Q: The target is glucose-6-phosphate 1-dehydrogenase from Gammaproteobacteria.

Target sequence: MNIENCCIVIFGASGDLTFRKLIPALYNLHKVGRLGEHFSVLGVARTELSDEQFRAKMRDALIKFENASGETLDEFCSHLYYQAVNTSDALDYVKLLPRLDNLHDKYGSAGNTLYYLSTPPSLYGVIQNAWQHTA

Starting binder sequence: EDYYVVRFRVDGEDIAFMINSSSPISLYTDLLAEAYGLDYDEVKDILERFEDGSSFTDEELDELAENGIIDFERRR

Co-folded model of the target and the binder:
Amino acid sequence: MNIENCCIVIFGASGDLTFRKLIPALYNLHKVGRLGEHFSVLGVARTELSDEQFRAKMRDALIKFENASGETLDEFCSHLYYQAVNTSDALDYVKLLPRLDNLHDKYGSAGNTLYYLSTPPSLYGVIQNAWQHTA
Amino acid sequence: EDYYVVRFRVDGEDIAFMINSSSPISLYTDLLAEAYGLDYDEVKDILERFEDGSSFTDEELDELAENGIIDFERRR
Repeated sequence: MNIENCCIVIFGASGDLTFRKLIPALYNLHKVGRLGEHFSVLGVARTELSDEQFRAKMRDALIKFENASGETLDEFCSHLYYQAVNTSDALDYVKLLPRLDNLHDKYGSAGNTLYYLSTPPSLYGVIQNAWQHTA
Repeated sequence: EDYYVVRFRVDGEDIAFMINSSSPISLYTDLLAEAYGLDYDEVKDILERFEDGSSFTDEELDELAENGIIDFERRR
């Protein structure tokens, strides 16, 4: 299985775990070449954010936790995207389909998708069930 | 295609992701180890059981489907 090109979906992306752990980890993996050249990150949460607002928040995290700067930081942040979804509304998950199609086309990731849950554990089942019936 | 939640608890924090039959488990290994400073080989060994999905019995798969969750606990 070739996993070099992928889209990484993070549910609960506006939360603390994404800020402290997941984005810094992805940045480090990118720097050492373990994500490959063509990856994307799609943050998903209830909070209304634009791609640019999400990128700004994650840029702050990388400066804080990784002392990141320069072209490497800018390039990594350009791979970050965001989609607001009411995660408690199973029908709202359809918004993810065109976003994922677009990212897979743009990055050549051919449906290769990872899914991280950065929400309170009480939401894991809700998210799993809603996405299973949408995808 | 059915999705399952894999949950680990590390130092009091939950780590979770969703998998299906086509999930790229090796990249999950990298991200999990990096995000939580875990030993790569230990994470790899655990997640290879998931990549071998075929090593789950029909009974284990039925339980996973009913609960939608796989729980693991990592010892320090």

Every structure and binding outcome discussed here is computed rather than measured.

In the first step, what does changing the binder's aspartate 2 to glutamine do to binding?

A: Predicted binding is essentially unchanged. In the binder's opening loop, Asp2 only grazes the target's Gln132, whereas the longer, neutral Gln2 hydrogen-bonds to it. A bond at this edge probably gains little over bonding to water. The starting design remains the current lead.

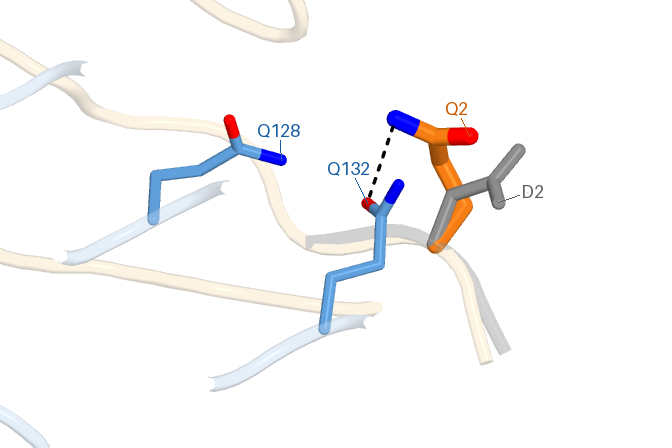
Aspartate 2 to glutamine near the target's Gln128 and Gln132, with the old side chain gray, the new one orange and target residues blue. Each close-up shows one of several predicted models, with close polar atoms joined by dashes; the text follows the consensus of the predictions, so the two can differ.

Q: Is the binder worse after changing methionine 18 to glutamine?

A: Yes, it is predicted to bind worse, so Met18 stays. From the binder's second strand, it nestles among the target's Phe11, Tyr115, Leu117, Gln128 and Trp131. Glutamine keeps the backbone bond to Tyr115, but its side chain meets only Trp131, and the binder's Tyr3 loses contacts too. A polar amide seems ill suited to this largely hydrophobic pocket.

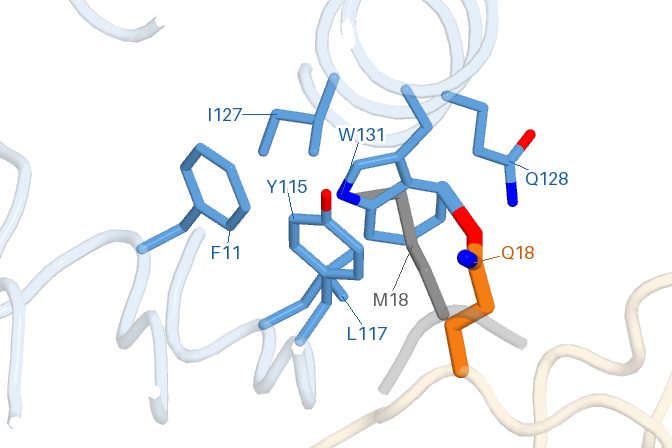
Methionine 18 to glutamine among the target's Phe11, Tyr115, Leu117 and Trp131.

Q: Is it favourable to change glutamate 13 to asparagine and alanine 16 to leucine?

A: No, the pair is predicted to be unfavourable and is dropped. Both sit on the second strand. Asn13 loses the salt bridge to the target's Arg20, while Leu16 touches the same target residues as alanine, Leu117 and Tyr124. The binder's Tyr3 also loses hydrogen bonds. Either the missing charge or the added bulk could be responsible.

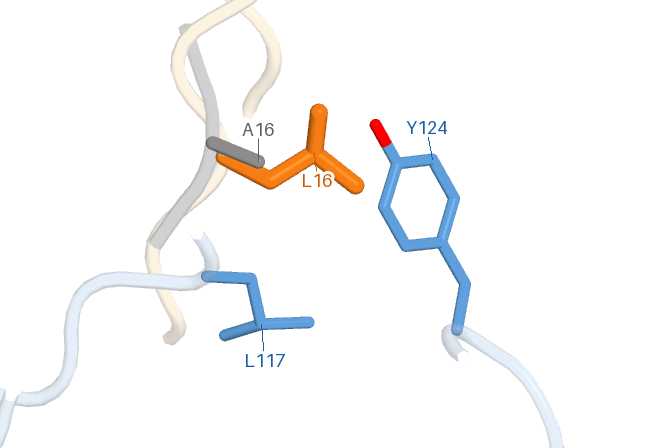
Alanine 16 to leucine beside the target's Leu117 and Tyr124.

Q: Does changing alanine 16 to glycine, with aspartate 30 to methionine, weaken or strengthen the association?

A: It strengthens the modelled association, and both substitutions enter the current lead. Gly16 keeps its backbone pairing with the target's Leu117 and adds a backbone hydrogen bond to Tyr124, perhaps because losing the methyl lets that ring approach. On the binder's first helix, Met30 trades a salt bridge with the target's Arg34 for nonpolar contact with Met1, Ile3 and Arg34, still touching Leu29. This step cannot separate their contributions.

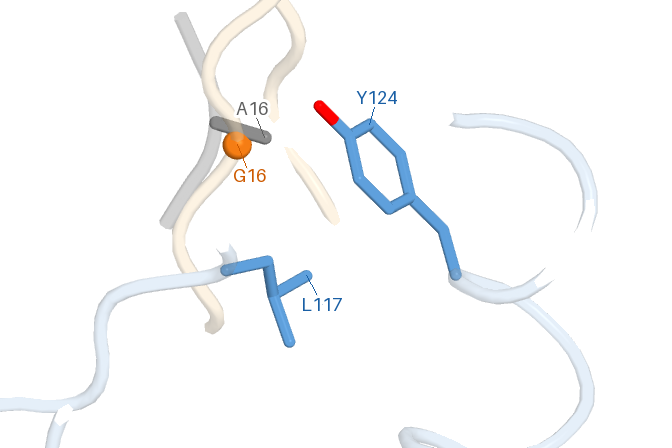
Alanine 16 to glycine beside the target's Leu117 and Tyr124.

Q: Do leucine 31 to isoleucine and arginine 75 to isoleucine compromise binding?

A: No, the prediction improves, and both are carried forward. On the first helix, Ile31 retains leucine's contacts with the target's Leu26 and Tyr116 but leaves Ala25. On the third strand, Arg75 has no lasting target contact, while Ile75 rests against the target's Tyr124. A better helix fit or extra cover for that ring might explain the gain.

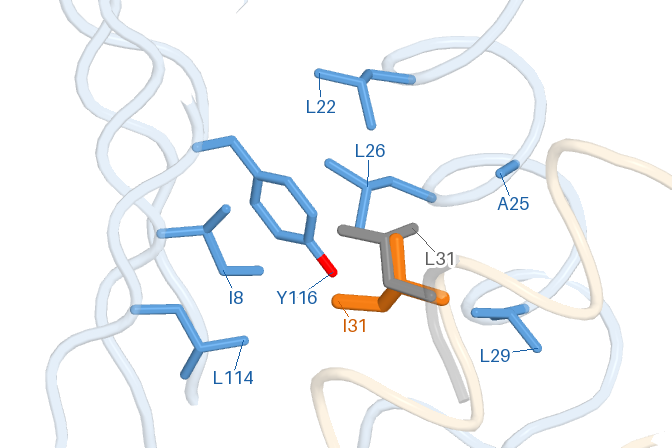
Leucine 31 to isoleucine near the target's Ala25, Leu26 and Tyr116.

Q: Is methionine 18 to leucine an upgrade?

A: It is more of a sidegrade in the predictions, so Met18 stays. Leucine keeps the backbone bond and the contacts with the target's Tyr115, Gln128 and Trp131, exchanging Phe11 for Leu117. Taken with the glutamine result, this suggests the pocket needs hydrophobic filling but allows some freedom of shape.

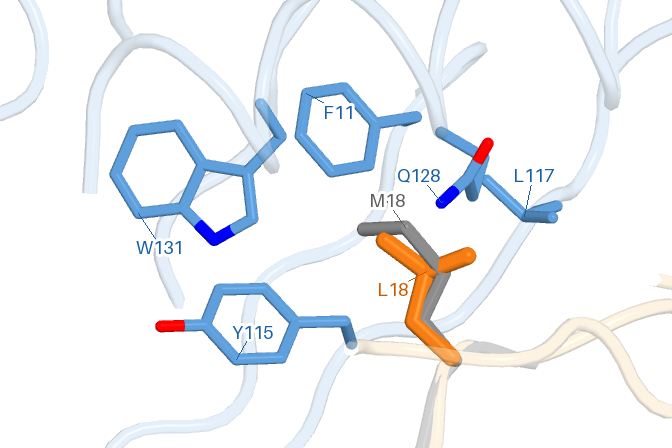
Methionine 18 to leucine among the target's Phe11, Tyr115, Leu117 and Trp131.

Q: What follows from changing isoleucine 75 to lysine and arginine 76 to glycine?

A: Computed binding stays about the same, and neither is kept. Lys75 gives up the target's Tyr124, and Gly76, at the binder's tip, loses a faint touch on Gln128. Ile75 therefore looks dispensable, although a new salt bridge from the binder's Glu13 to the target's Lys21 could mask a cost.

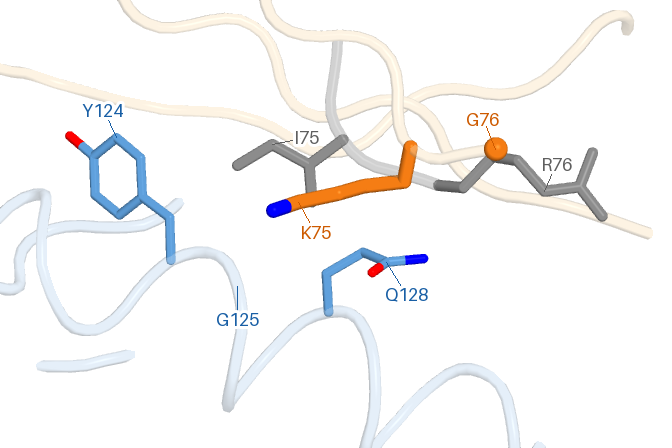
Isoleucine 75 to lysine and arginine 76 to glycine near the target's Tyr124 and Gln128.

Q: Does returning methionine 30 to aspartate make a worse binder?

A: No, it is expected to bind about equally, and the current lead keeps Met30. Aspartate lets go of the target's Ile3, still touches Leu29 and restores the Arg34 salt bridge. Either chemistry seems acceptable here. That points to Gly16 as the likelier source of their joint gain, though the binder has since changed elsewhere.

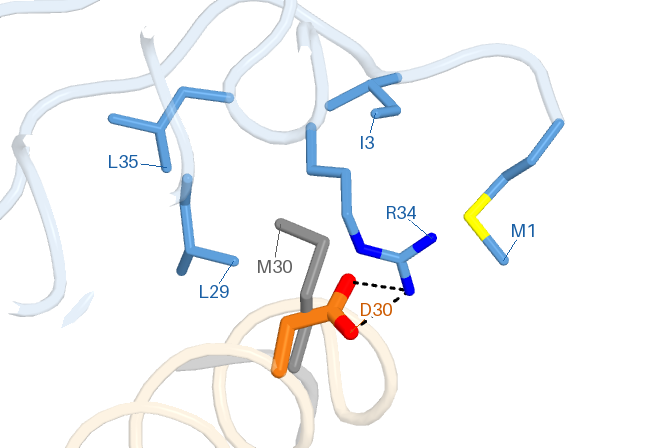
Methionine 30 to aspartate near the target's Ile3, Leu29 and Arg34.

Q: Would leucine 32 to phenylalanine plus alanine 35 to asparagine favour binding?

A: No, the prediction is unfavourable, and both are set aside. On the first helix, Leu32 leans on the target's Tyr116, which Phe32 hardly reaches despite its size. Ala35 touches the target's Lys21, whereas Asn35 shifts to Ala25. The larger side chains may fit poorly, and asparagine is also less suited to a helix.

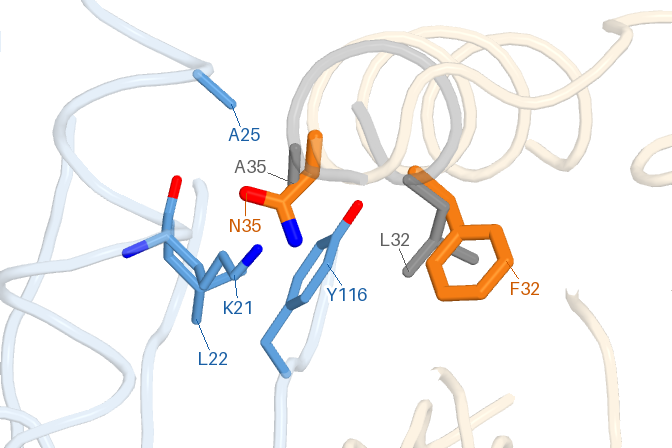
Leucine 32 to phenylalanine and alanine 35 to asparagine near the target's Lys21, Ala25 and Tyr116.

Q: Do isoleucine 15 to arginine and isoleucine 31 to proline strengthen or weaken the association?

A: They weaken it in the model and are discarded. On the second strand, Arg15 abandons the target's Leu22 and Tyr116 for Leu17. Pro31 stays by the target's Tyr116 but swaps Leu26 for Ile3, and the binder's Glu13 loses its salt bridge. A charge in a hydrophobic patch and a proline within a helix are both plausible causes.

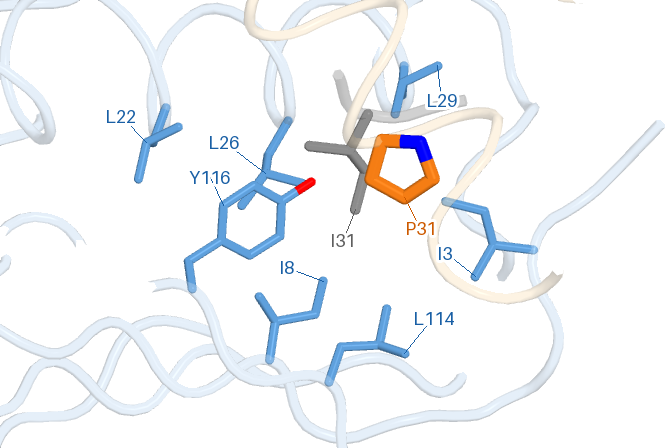
Isoleucine 31 to proline near the target's Ile3, Leu26 and Tyr116.

Q: Does aspartate 71 to glutamate compromise binding?

A: No, it is a predicted improvement, and Glu71 joins the current lead. Neither residue at this third-strand position makes steady contact with the target, and the binder's Leu32 actually loosens from the target's Tyr116. The contacts do not explain the gain. Glutamate generally suits strands better than aspartate, so an effect on the fold is possible.

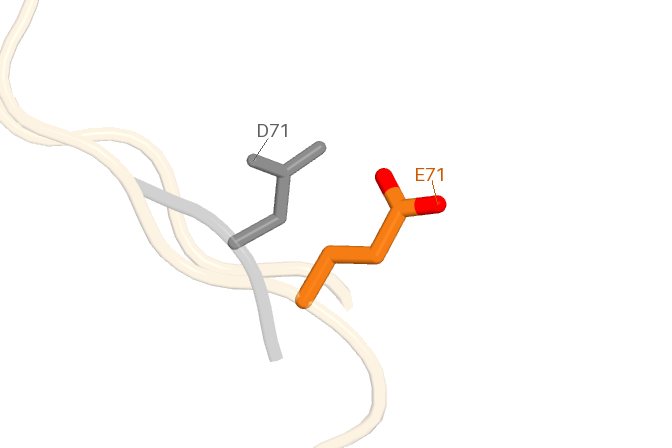
Aspartate 71 to glutamate, with no target residue close enough to be drawn.

Q: Is aspartate 14 to tyrosine, with phenylalanine 50 to valine, an upgrade?

A: No, the modelled result is a sidegrade, and neither is adopted. On the second strand, Tyr14 meets the target's Pro121 just as aspartate does, so its ring finds no new partner. Position 50, in the second helix, stays off the interface with either residue.

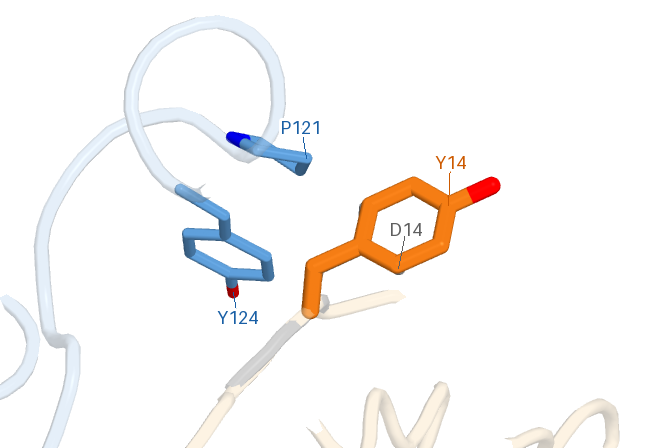
Aspartate 14 to tyrosine near the target's Pro121 and Tyr124.

Q: How is binding affected by glycine 16 to phenylalanine and leucine 32 to threonine?

A: Predicted binding becomes weaker, so the current lead stands. Phe16 lies against the target's Leu117 and Tyr124, but the backbone bond to Tyr124 disappears, and the binder's Val5 and Arg7 lose that ring too. Thr32 replaces a faint contact with a hydrogen bond to the target's Tyr116. Crowding at position 16 is a reasonable suspect, though it is not isolated.

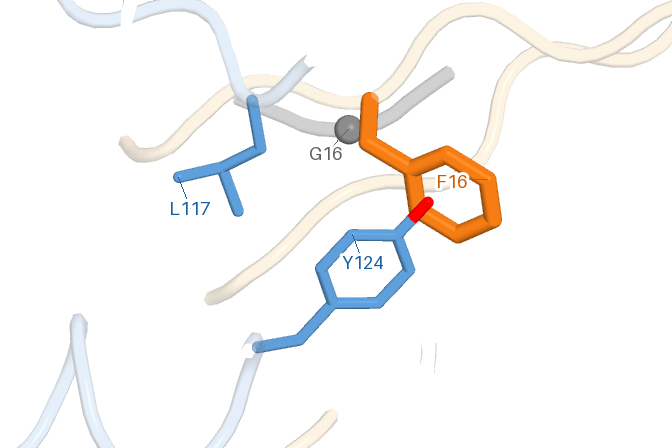
Glycine 16 to phenylalanine beside the target's Leu117 and Tyr124.

Q: Is the binder worse with glutamate 13 to arginine and isoleucine 15 to leucine?

A: Yes, it is computed to bind worse, and both are dropped. Arg13 forms a salt bridge with the target's Asp16 but puts positive charge beside Arg20, glutamate's former partner. Leu15 keeps the target's Leu22 and Tyr116 and adds Leu17 and Ser118. Repulsion may outweigh these additions, or leucine may suit the strand less well.

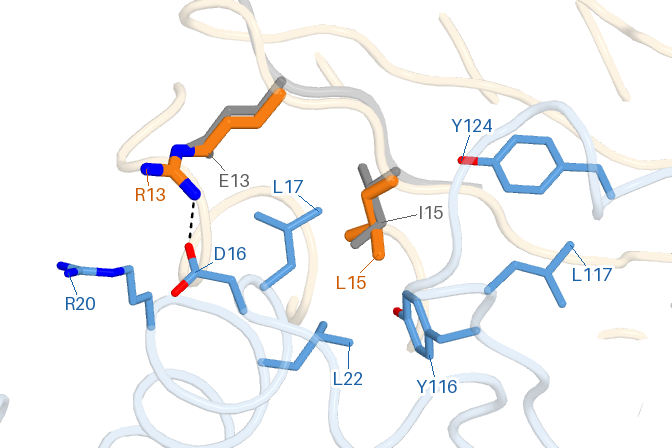
Glutamate 13 to arginine and isoleucine 15 to leucine near the target's Asp16, Arg20, Leu22 and Tyr116.

Q: Is glycine 16 to tyrosine, alongside methionine 30 to glutamine, a favourable change?

A: No, it is unfavourable in the predictions and is not kept. Like phenylalanine, Tyr16 contacts the target's Leu117 and Tyr124 while Tyr124 loses its bond to the binder's backbone and its contact with the binder's Val5 and Arg7. Gln30 leaves the target's Leu29 and Arg34 for Ile3. The repeated pattern suggests crowding at 16, but Gln30 may contribute.

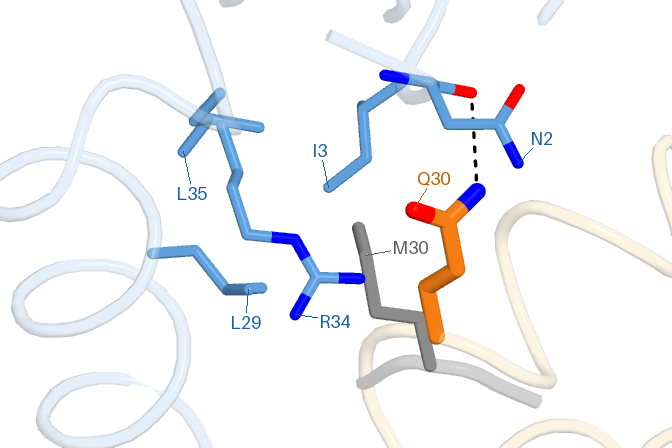
Methionine 30 to glutamine near the target's Ile3, Leu29 and Arg34.

Q: Do glutamate 13 to asparagine and aspartate 14 to glutamate weaken or strengthen the association?

A: They are expected to weaken it, and neither is retained. Asn13 touches the target's Leu17 and Lys21 but cannot form the Arg20 salt bridge. Glu14 keeps the target's Pro121 and reaches far enough to hydrogen-bond with Tyr124. Each replacement of Glu13 accompanies a decline, which suggests its charge matters, though it is never changed alone.

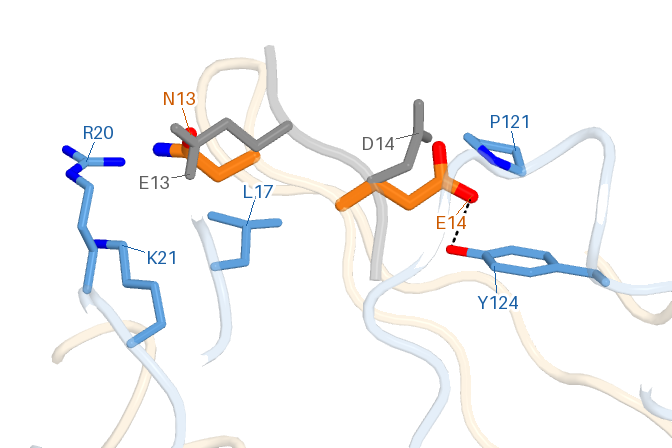
Glutamate 13 to asparagine and aspartate 14 to glutamate near the target's Arg20, Pro121 and Tyr124.

Q: Do glutamate 1 to histidine and tyrosine 28 to isoleucine compromise binding?

A: Yes, modelled binding suffers, so the current lead is unchanged. At the chain's start, His1 loses a backbone hydrogen bond to the target's Gln132. On the first helix, Ile28 still contacts the target's Leu114 and Tyr116, but lacks the hydroxyl with which Tyr28 bonds to the backbone of Tyr115. Hydrophobic contact alone may be insufficient there.

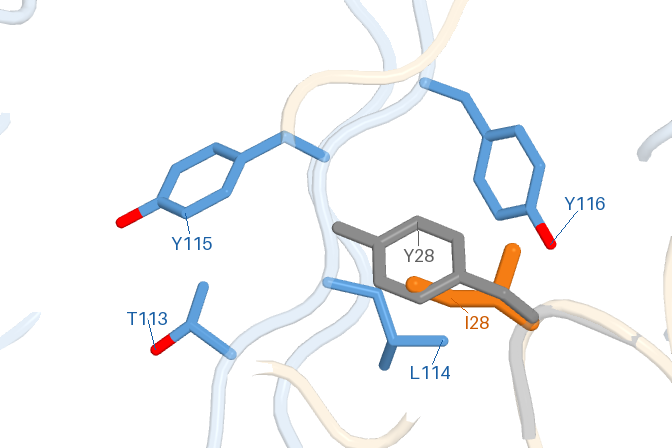
Tyrosine 28 to isoleucine beside the target's Leu114, Tyr115 and Tyr116.

Q: Is tyrosine 28 to tryptophan, with glutamate 34 to asparagine, an upgrade?

A: No, it is a large predicted downgrade, and both are rejected. Trp28 stays against the target's Leu114 and Tyr116 but loses the hydrogen bonds to Tyr115 and Tyr116. Further along the helix, the shorter Asn34 keeps the target's Ala25 but no longer reaches Leu29. The bulkier ring may disturb a close fit, though Asn34 could share the blame.

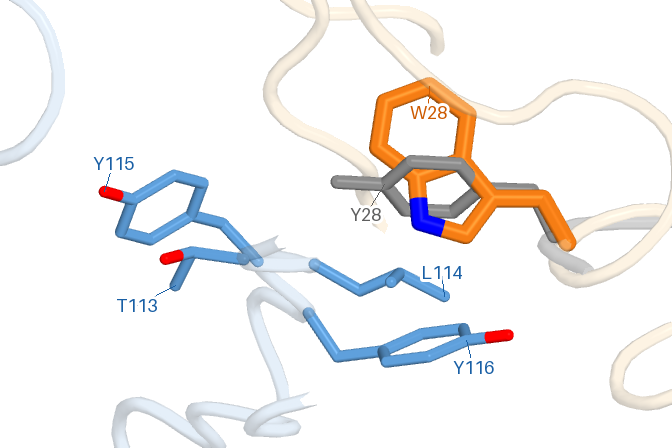
Tyrosine 28 to tryptophan beside the target's Leu114, Tyr115 and Tyr116.

Q: Which design comes out best overall?

A: The current lead, carrying Gly16, Met30, Ile31, Glu71 and Ile75. It is predicted to bind far better than the starting design, with a confidently modelled interface.

Final binder sequence: EDYYVVRFRVDGEDIGFMINSSSPISLYTMILAEAYGLDYDEVKDILERFEDGSSFTDEELDELAENGIIEFERIR

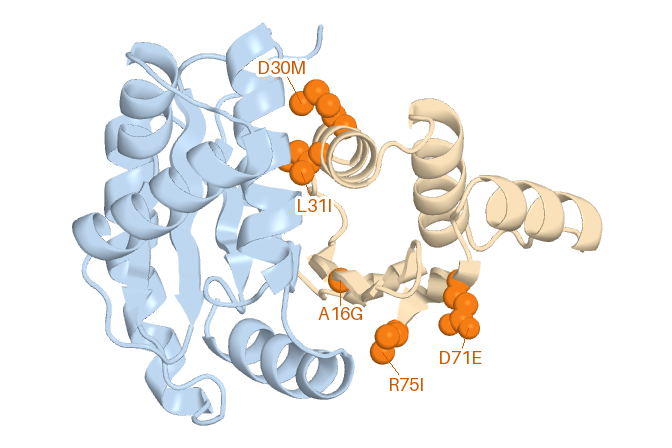
The final complex, with the target pale blue, the binder pale orange and side chains that differ from the start as orange spheres.

Q: What does this target want from a binder?

A: The predictions favour a strand that pairs through binder positions 16 and 18 with the target's Leu117 and Tyr115. They favour methionine or leucine at 18 to fill the pocket by the target's Trp131, and glycine at 16, which appears to leave room for the target's Tyr124 against the binder's Val5 and Arg7. Along that strand they prefer glutamate at 13, facing the target's Arg20, and isoleucine at 15.

On the binder's helix, they favour Tyr28 for its ring and hydroxyl, and Ile31 against the target's Leu26 and Tyr116. Position 30 accepts methionine or aspartate. Away from the interface, Glu71 is favoured for reasons that remain unclear.

The clearest thing to avoid is polar glutamine at 18. Bulk at 16, loss of the negative charge at 13, arginine at 15, proline at 31 and replacement of Tyr28 also accompany weaker predicted binding, but that evidence comes from paired substitutions and is less certain.